CheW is an adaptor protein that links chemoreceptors to the kinase CheA in bacterial chemotaxis, and the target here was a CheW from Alteromonadales. The site lay mostly along its strands. It combined hydrophobic residues, chiefly leucine, valine and isoleucine, with charged side chains, and took in a bit of helix and some nearby loops.

The target sequence: MSESGALIKEIEDDSVWLQYLTFHLDSDILGVELKEIKEVLEVKELTILPRTPDYMRGVTNLRGQLIPVIDLKSKFGMGLTEFTIDTCVIIVEITVNDEIMSVGALVDSVRGVVEFTQSAIDPAPKMGSSIDVRFILGMGKHDNEFFSILDIPALFTIEELSAGEAMGPVSSQIN

The starting design, a 76-residue minibinder: QRSPEERRREIKREVIEFFDNGDRRDFPEVTLEYQAPDGDFRIFRFEYKGFRIILFIDRDDGNDIEFRAVVVPDAQ

Backbone model:
Amino acid sequence: MSESGALIKEIEDDSVWLQYLTFHLDSDILGVELKEIKEVLEVKELTILPRTPDYMRGVTNLRGQLIPVIDLKSKFGMGLTEFTIDTCVIIVEITVNDEIMSVGALVDSVRGVVEFTQSAIDPAPKMGSSIDVRFILGMGKHDNEFFSILDIPALFTIEELSAGEAMGPVSSQIN
Amino acid sequence: QRSPEERRREIKREVIEFFDNGDRRDFPEVTLEYQAPDGDFRIFRFEYKGFRIILFIDRDDGNDIEFRAVVVPDAQ
């Protein structure tokens, strides 16, 4: 009787590669899975939305669509993002009730693209993170650096996602 | 007498102008980092004049191509 068969049953398929766009919020490194990203834009002047939380920095016009821009640092209690040559808006798409909604995530700077297998993702930490763990899917590691993987669907509320639609393409348009 | 930020702005402008109007044969080789399944969103990486560049390419209407470049700060 062969006794070597047990190792075969423990092999999992680690060939699935996940790709992330990494970026900075202050000294923290975060990542968003690239399949959730529609575009990455440089920040331009935003149209301010009255009576919204400070982390709602406004809306930007992307090919006729008004997209709300959320300051991730401010949403995480880390202060308002300063606009520099490095500041970017990461446009993500979220499906809600069979409708695709777009939102911009304002970040300090884009760092790059990283890849690794799904089995290399560690669970979200319980301590040592300034970011609410409810928004973190897990931790990735690349080149001896750790980054927090954001849970995009959990990060934004319906109210935030709808802010651009309330504004409309022209300021005279009403909800 | 250019500040580091002014230098990076110049590099960014050169990259965008080249890809908007230019002949890529004279530009450094670019590495495809990511392509969305529908091909409408692509990310390229390359070096230009000592700067690391990430180039985002998005198609607006199938045939229209928009270029956005990020000159990566030295974070390493």
């Amino acid at each position: 009787m062969s006794e070597s068969g047990a190792l075969i049953k423990e092999i999992e398929d680690d060939s699935v590669w996940l790709q992330y766009l990494t970026f900075h919020l202050d000294s923290d490194i975060l990542g968003v899975e690239l399949k959730e990203i529609k575009e990455v834009l440089e920040v331009k002047e935003l149209t301010i939305l009255p009576r919204t939380p400070d982390y709602m920095r406004g809306v930007t016009n992307l090919r006729g669509q008004l997209i709300p821009v959320i300051d991730l640092k401010s949403k995480f209690g880390m202060g308002l993002t300063e606009f520099t040559i490095d500041t970017c808006v990461i446009i993500v798409e979220i499906t809600v009730n069979d409708e695709i909604m777009s939102v911009g995530a304002l970040v300090d700077s884009v760092r790059g693209v990283v890849e690794f297998t799904q089995s290399a993702i560690d669970p979200a930490p319980k301590m040592g993170s300034s970011i609410d763990v409810r928004f973190i899917l897990g931790m990735g590691k690349h080149d001896n650096e750790f980054f927090s993987i954001l849970d995009i669907p959990a990060l934004f509320t319906i109210e935030e996602l709808s802010a651009g639609e309330a504004m409309g393409p022209v300021s005279s348009q009403i909800n | 007498q250019r500040s580091p930020e002014e230098r990076r702005r110049e590099i960014k402008r050169e990259v965008i102008e080249f890809f908007d109007n230019g002949d890529r044969r004279d530009f450094p080789e670019v590495t495809l980092e990511y392509q969305a399944p529908d091909g409408d969103f692509r990310i390229f990486r390359f070096e230009y004049k000592g700067f690391r560049i990430i180039l985002f390419i998005d198609r607006d209407d199938g045939n229209d191509i928009e270029f956005r470049a990020v000159v990566v700060p030295d974070a390493q």

All the structures here were computed, and every verdict on binding is a prediction drawn from a modeled interface, with nothing measured.

The binder met CheW with its first helix and a four-stranded sheet. From the helix, E5, R8 and R9 surrounded the target's I85, while R8 and K12 formed salt bridges with the target's D86 and E42. From the sheet, Y34, F41, I43 and F56 covered a surface that included the target's L21, L34, I37, V40 and V113. The binder's acidic D58, D60 and E66 gathered around the target's R63. Each trial was compared with the template, meaning the best design up to that point.

Trial 1 changed Y to F at position 34, in the binder's first strand, and the binder was predicted to hold CheW more loosely. The tyrosine had rested against the target's Q19 and L34, whereas phenylalanine touched only L34. The two differ by just a hydroxyl, so that polar tip may suit a spot where a leucine borders a glutamine.

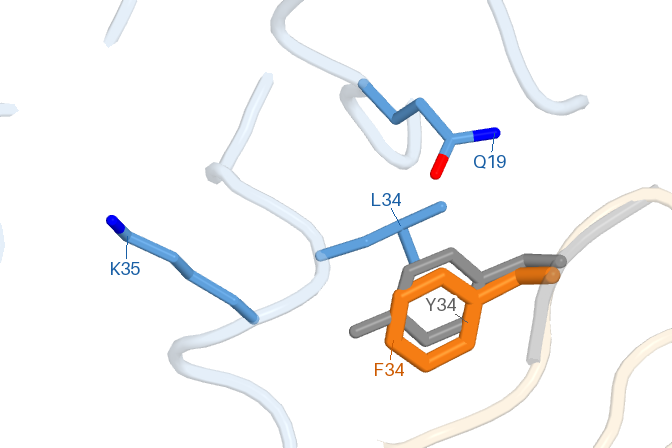
Y to F at position 34 beside the target's Q19, L34 and K35, with the old side chain in gray, the new one in orange and target residues in blue. Here and below, any dashes link polar atoms that lie close in one sampled model; the text goes by what most predictions agree on, which may be fewer bonds.

When E to D at position 5 was modeled in trial 2, the complex was essentially unaffected. This helix residue lay against the target's I85 before and after. Aspartate keeps the charge and is one carbon shorter, and the extra reach apparently mattered little.

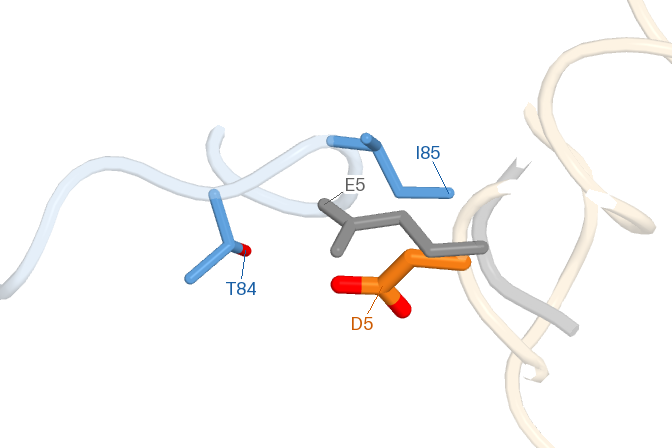
E to D at position 5, with the target's T84 and I85.

Trial 3, F to Y at position 41 in the second strand, left the binder less able to bind, according to the prediction. Phenylalanine had lain along the target's I37, K38 and E39, and tyrosine kept only E39. A hydroxyl is costly to bury without a hydrogen-bonding partner, which may make the plain ring a better fit here.

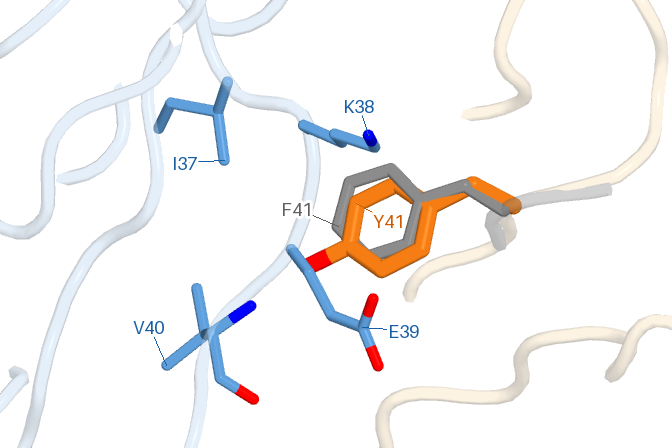
F to Y at position 41 near the target's I37, K38, E39 and V40, with the old binder laid onto the new pose.

Trial 4 combined Y to Q at position 34, F to M at position 41 and F to D at position 56, and the predicted interface became far weaker. The model could no longer place the binder reliably. Three aromatic rings had gone at once, and a charge had replaced F56, which had covered the target's L21 and V40 from the third strand. Burying aspartate there should be expensive, but no single mutation could be blamed.

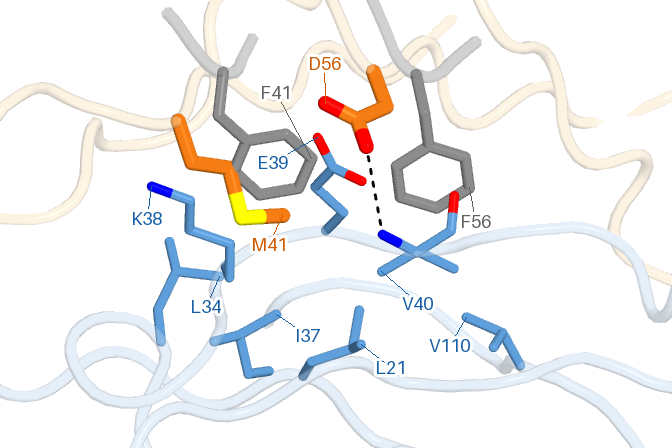
F to M at position 41 and F to D at position 56, with the target's L21, L34, I37, K38, E39, V40 and V110.

In trial 5, I to L at position 43 was predicted to be highly detrimental to binding. From the second strand, isoleucine had touched the target's L34 and V113, but with leucine the binder had no dependable placement. The two are the same size, so shape is the likely cause. Isoleucine branches at the beta carbon, close to the backbone, which suits a strand, while leucine carries its bulk farther out.

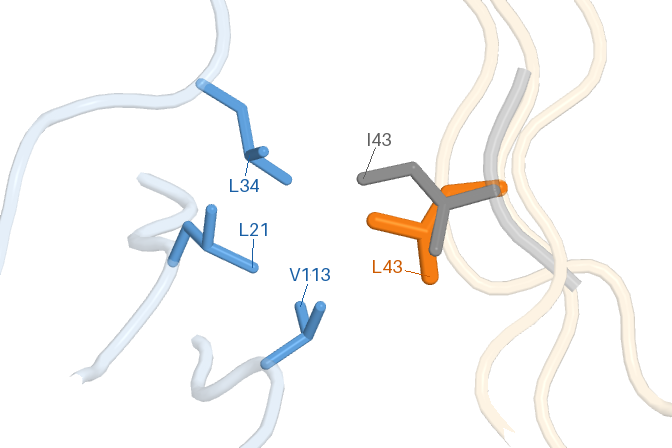
I to L at position 43, with the target's L21, L34 and V113.

With F to H at position 56, in trial 6, the binder was expected to bind far more loosely. How it would sit on CheW again became uncertain. Histidine is still a flat ring, but it is smaller and polar, and probably makes a poor cover for the target's greasy L21 and V40.

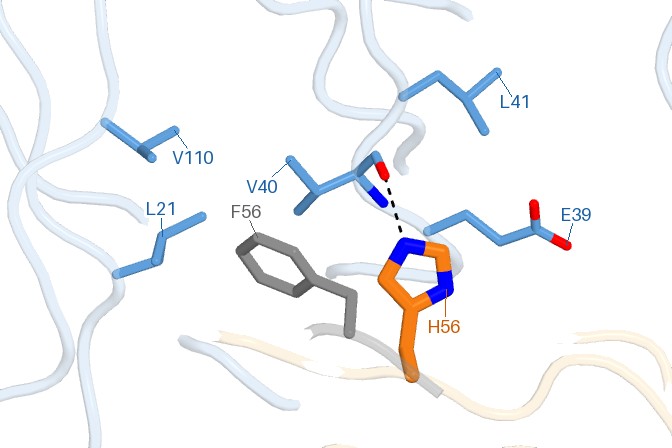
F to H at position 56, with the target's L21, E39, V40, L41 and V110.

Trial 7 modeled K to D at position 12, Y to I at position 34 and F to M at position 56, and the computed complex was greatly destabilized. No trustworthy binding arrangement emerged. The charge reversal put an acid where lysine had paired with the target's E42, and the other mutations removed the rings over the target's L34 and L21. Any of these could have contributed.

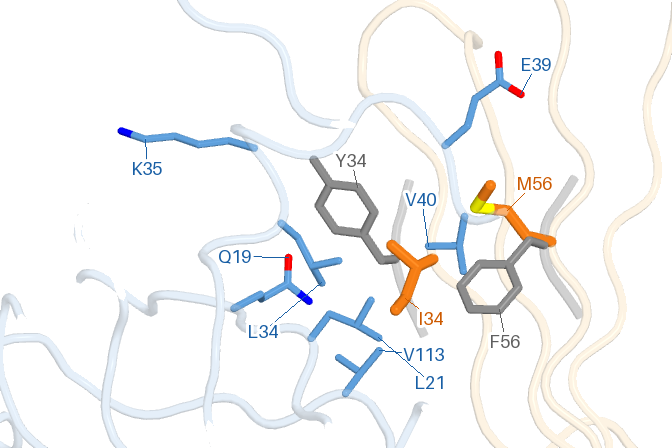
Y to I at position 34 and F to M at position 56 near the target's Q19, L21, L34, K35, E39, V40 and V113, with the variant laid onto the earlier design's pose.

Trial 8, E to S at position 33 in the first strand, reduced the binder's predicted ability to bind. Like glutamate, serine made a backbone hydrogen bond with the target's Q19 and touched V113. The binder's R45 even gained a hydrogen bond to the backbone of V113, so the contacts did not explain the loss.

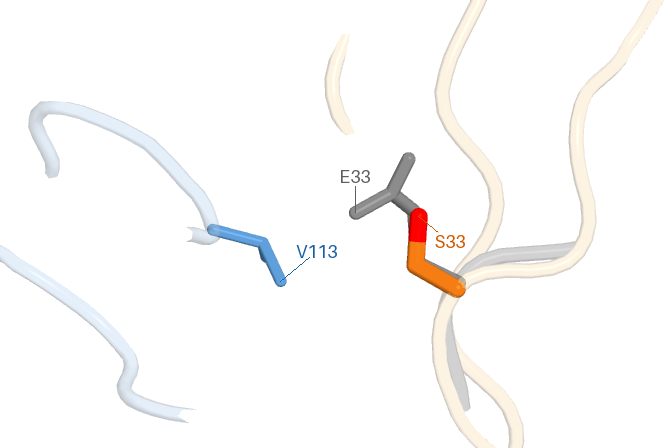
E to S at position 33 beside the target's V113, with the old binder laid onto the new pose.

Under trial 9's mutation, D to T at position 58, the modeled interface became stronger. This third-strand aspartate had formed a salt bridge with the target's R63, but it also pressed against the target's E39, acid against acid. Threonine kept the E39 contact without the charge, and it sits well in strands. That relief seemingly outweighed the lost bridge, even though the binder's D60 lay less snugly against R63 and its R59 now came near that like charge. This variant became the template.

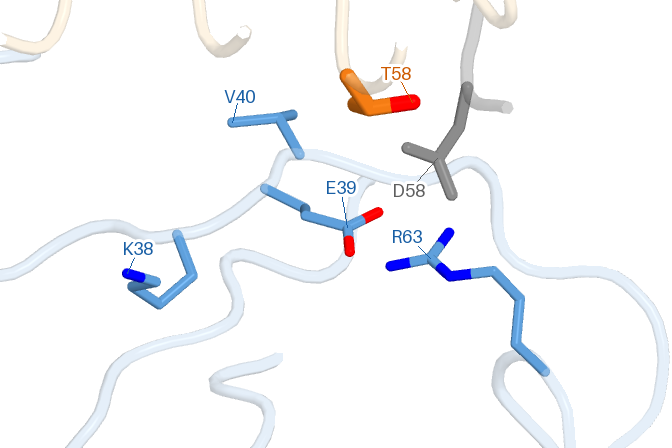
D to T at position 58, with the target's K38, E39, V40 and R63.

Applied in trial 10, E to H at position 66 in the fourth strand was predicted to benefit binding. Glutamate's salt bridge with the target's R63 gave way to a histidine ring lying against the arginine. The binder's D60 settled back onto R63, and R59 no longer crowded it, although R68 now came close. An imidazole can stack on arginine's flat tip, and with D60 supplying a negative charge, a second acid may have been surplus. The histidine was carried forward with T58.

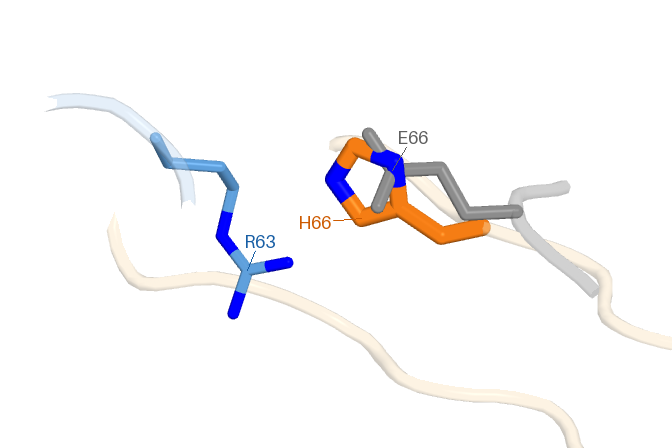
E to H at position 66, with the target's R63.

Trial 11 brought together R to Q at position 9, F to Y at position 41 and D to S at position 60, and predicted binding became far looser. Glutamine only grazed the target's I85, where arginine had made firm contact. Serine still touched R63 but could not replace the salt bridge. This time tyrosine kept the contacts with I37, K38 and E39, so it does not always displace them. The weakened I85 contact and the lost bridge were plausible causes, though neither was tested alone.

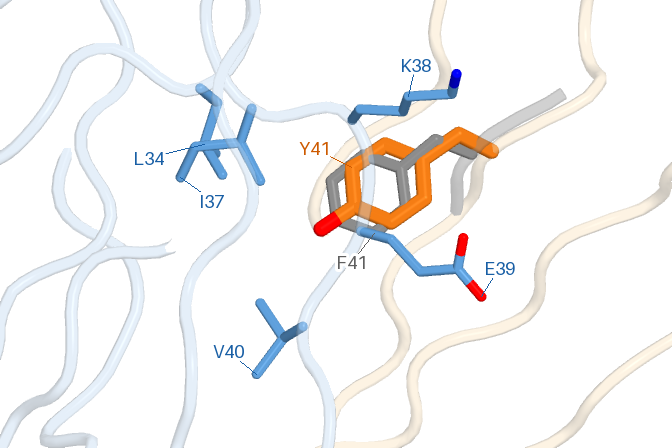
F to Y at position 41, with the target's L34, I37, K38, E39 and V40.

When trial 12 modeled R to A at position 68, in the fourth strand, the stability of the complex hardly changed. In the template, this arginine paired with the target's E39 but sat close to the positive R63. Alanine gave up both interactions and merely brushed V40, L41 and E42. Elsewhere, the binder's T58 hydrogen bonded to E39, F41 reached V40 and K12 bonded to the backbone of I85, while D60 lost some contact with R63. Gains and losses seem to have canceled, and the template kept its arginine.

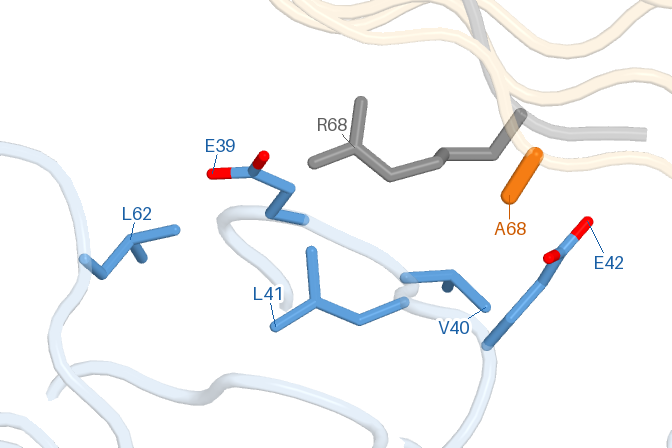
R to A at position 68, with the target's E39, V40, L41, E42 and L62.

Trial 13, R to Y at position 8 in the helix, was predicted to leave the binder much less able to bind. Arginine had done two jobs, lying against the target's I85 and forming a salt bridge with D86. Tyrosine managed only the first. The binder's R68 moved clear of R63 and touched E42, but that did not compensate, suggesting that the charge pair with D86 was important.

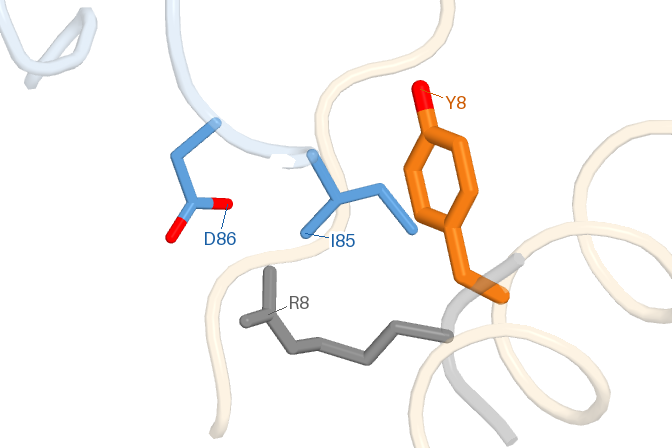
R to Y at position 8, with the target's I85 and D86.

Trial 14 made E to N at position 5, R to Y at position 9 and Y to S at position 34, and the computed interface grew weaker. Both new helix residues still touched the target's I85. Serine hydrogen bonded to Q19 and touched V113 but left L34, while the neighboring binder residue E33 lost its own hold on Q19 and V113. New contacts from the binder's P37, F41 and H66, to K35, V40 and R63 respectively, were not enough. Losing the ring at 34 may have hurt, although the helix mutations could share the blame.

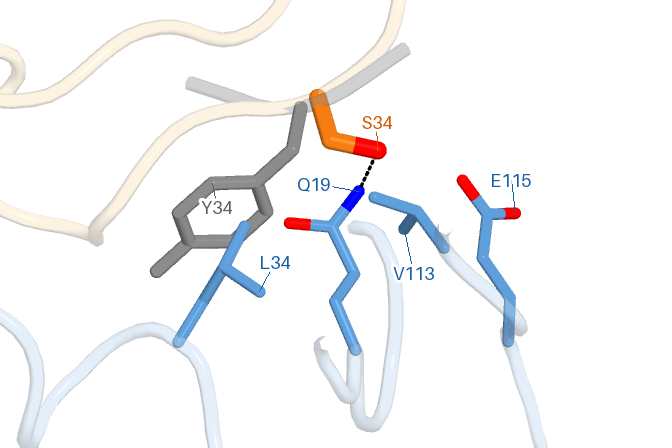
Y to S at position 34 near the target's Q19, L34, V113 and E115, with the old binder laid onto the new pose.

In trial 15, D to R at position 20, I to V at position 43 and R to V at position 68 were together predicted to help binding. Position 20, in the helix, had no lasting contact with CheW in either form. Valine at 43 only skimmed the target's L34 and V113, but it kept the beta branch that leucine had lacked. Valine at 68 traded the E39 bridge and the repulsion from R63 for contact with L41 and E42, fitting more closely than alanine had. The binder's F41 also reached V40, and F56 reached V110. The sheet may have settled closer around the smaller side chains, but the credit belonged to the trio, which entered the template together.

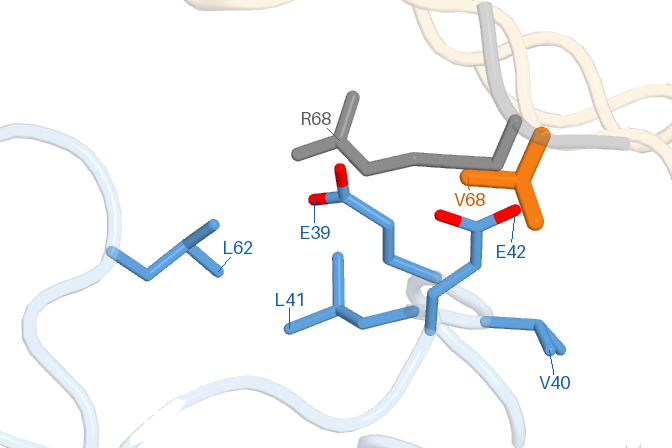
R to V at position 68, with the target's E39, V40, L41, E42 and L62.

Once V to R at position 70 was introduced in trial 16, the binder was predicted to bind more loosely. This fourth-strand valine had only light contact with the target's C88 and V110. Arginine lay against D86 and V110, adding a salt bridge to the former and a hydrogen bond to the backbone of the latter. The binder's K12 also gained contact with E42, while H66 came off R63. That loss, or the cost of confining a long, charged side chain, may have outweighed the gains, but the contacts gave no clear answer.

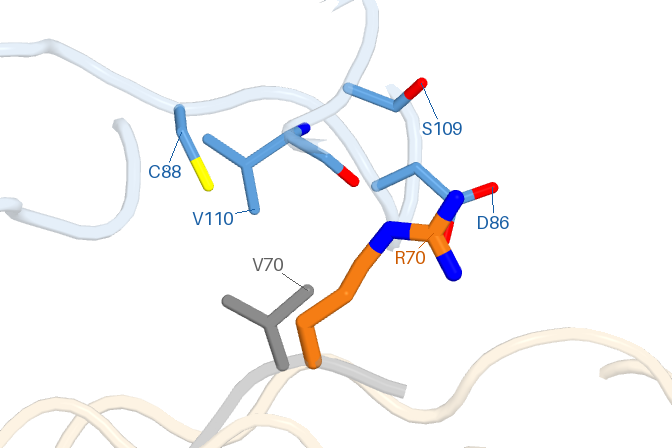
V to R at position 70, with the target's D86, C88, S109 and V110.

The best design was therefore the one from trial 15, with a confidently modeled interface and far better predicted binding than the start. It carried D to R at position 20, I to V at 43, D to T at 58, E to H at 66 and R to V at 68.

Its sequence: QRSPEERRREIKREVIEFFRNGDRRDFPEVTLEYQAPDGDFRVFRFEYKGFRIILFITRDDGNDIHFVAVVVPDAQ

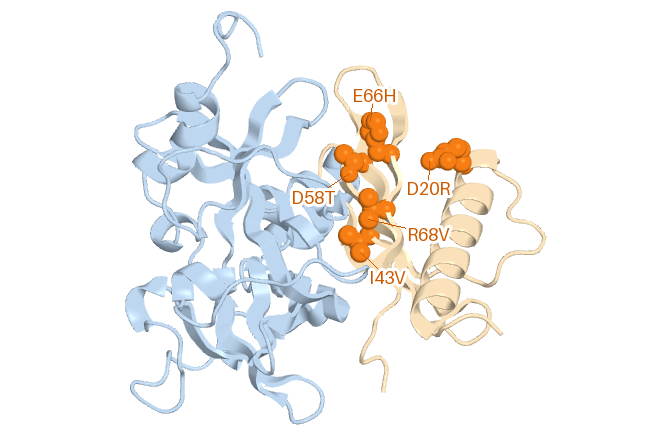
The whole final complex, with the target in pale blue, the binder in pale orange and the side chains that differ from the start as orange spheres.

For this site on CheW, the predictions favor a binder sheet with aromatic anchors: tyrosine at 34 against the target's L34, phenylalanine at 41 along I37 to V40, and phenylalanine at 56 over L21, V40 and V110. Beside them, they prefer glutamate to serine at 33, and a beta-branched residue to leucine at 43. On the binder's helix, they favor arginine at 8 for the target's I85 and D86. R9 and K12, facing I85 and E42, look worth keeping, though they were only changed in combination, while position 5 accepts either acid.

Around the target's E39 and R63, where opposite charges sit close together, the predictions favor restraint: an aspartate at binder position 60, threonine at 58, histidine at 66 and, with less certainty, valine at 68. They disfavor polar replacements for either phenylalanine, an acid pressed against E39, and arginine at 70, where an extra salt bridge still came with weaker predicted binding.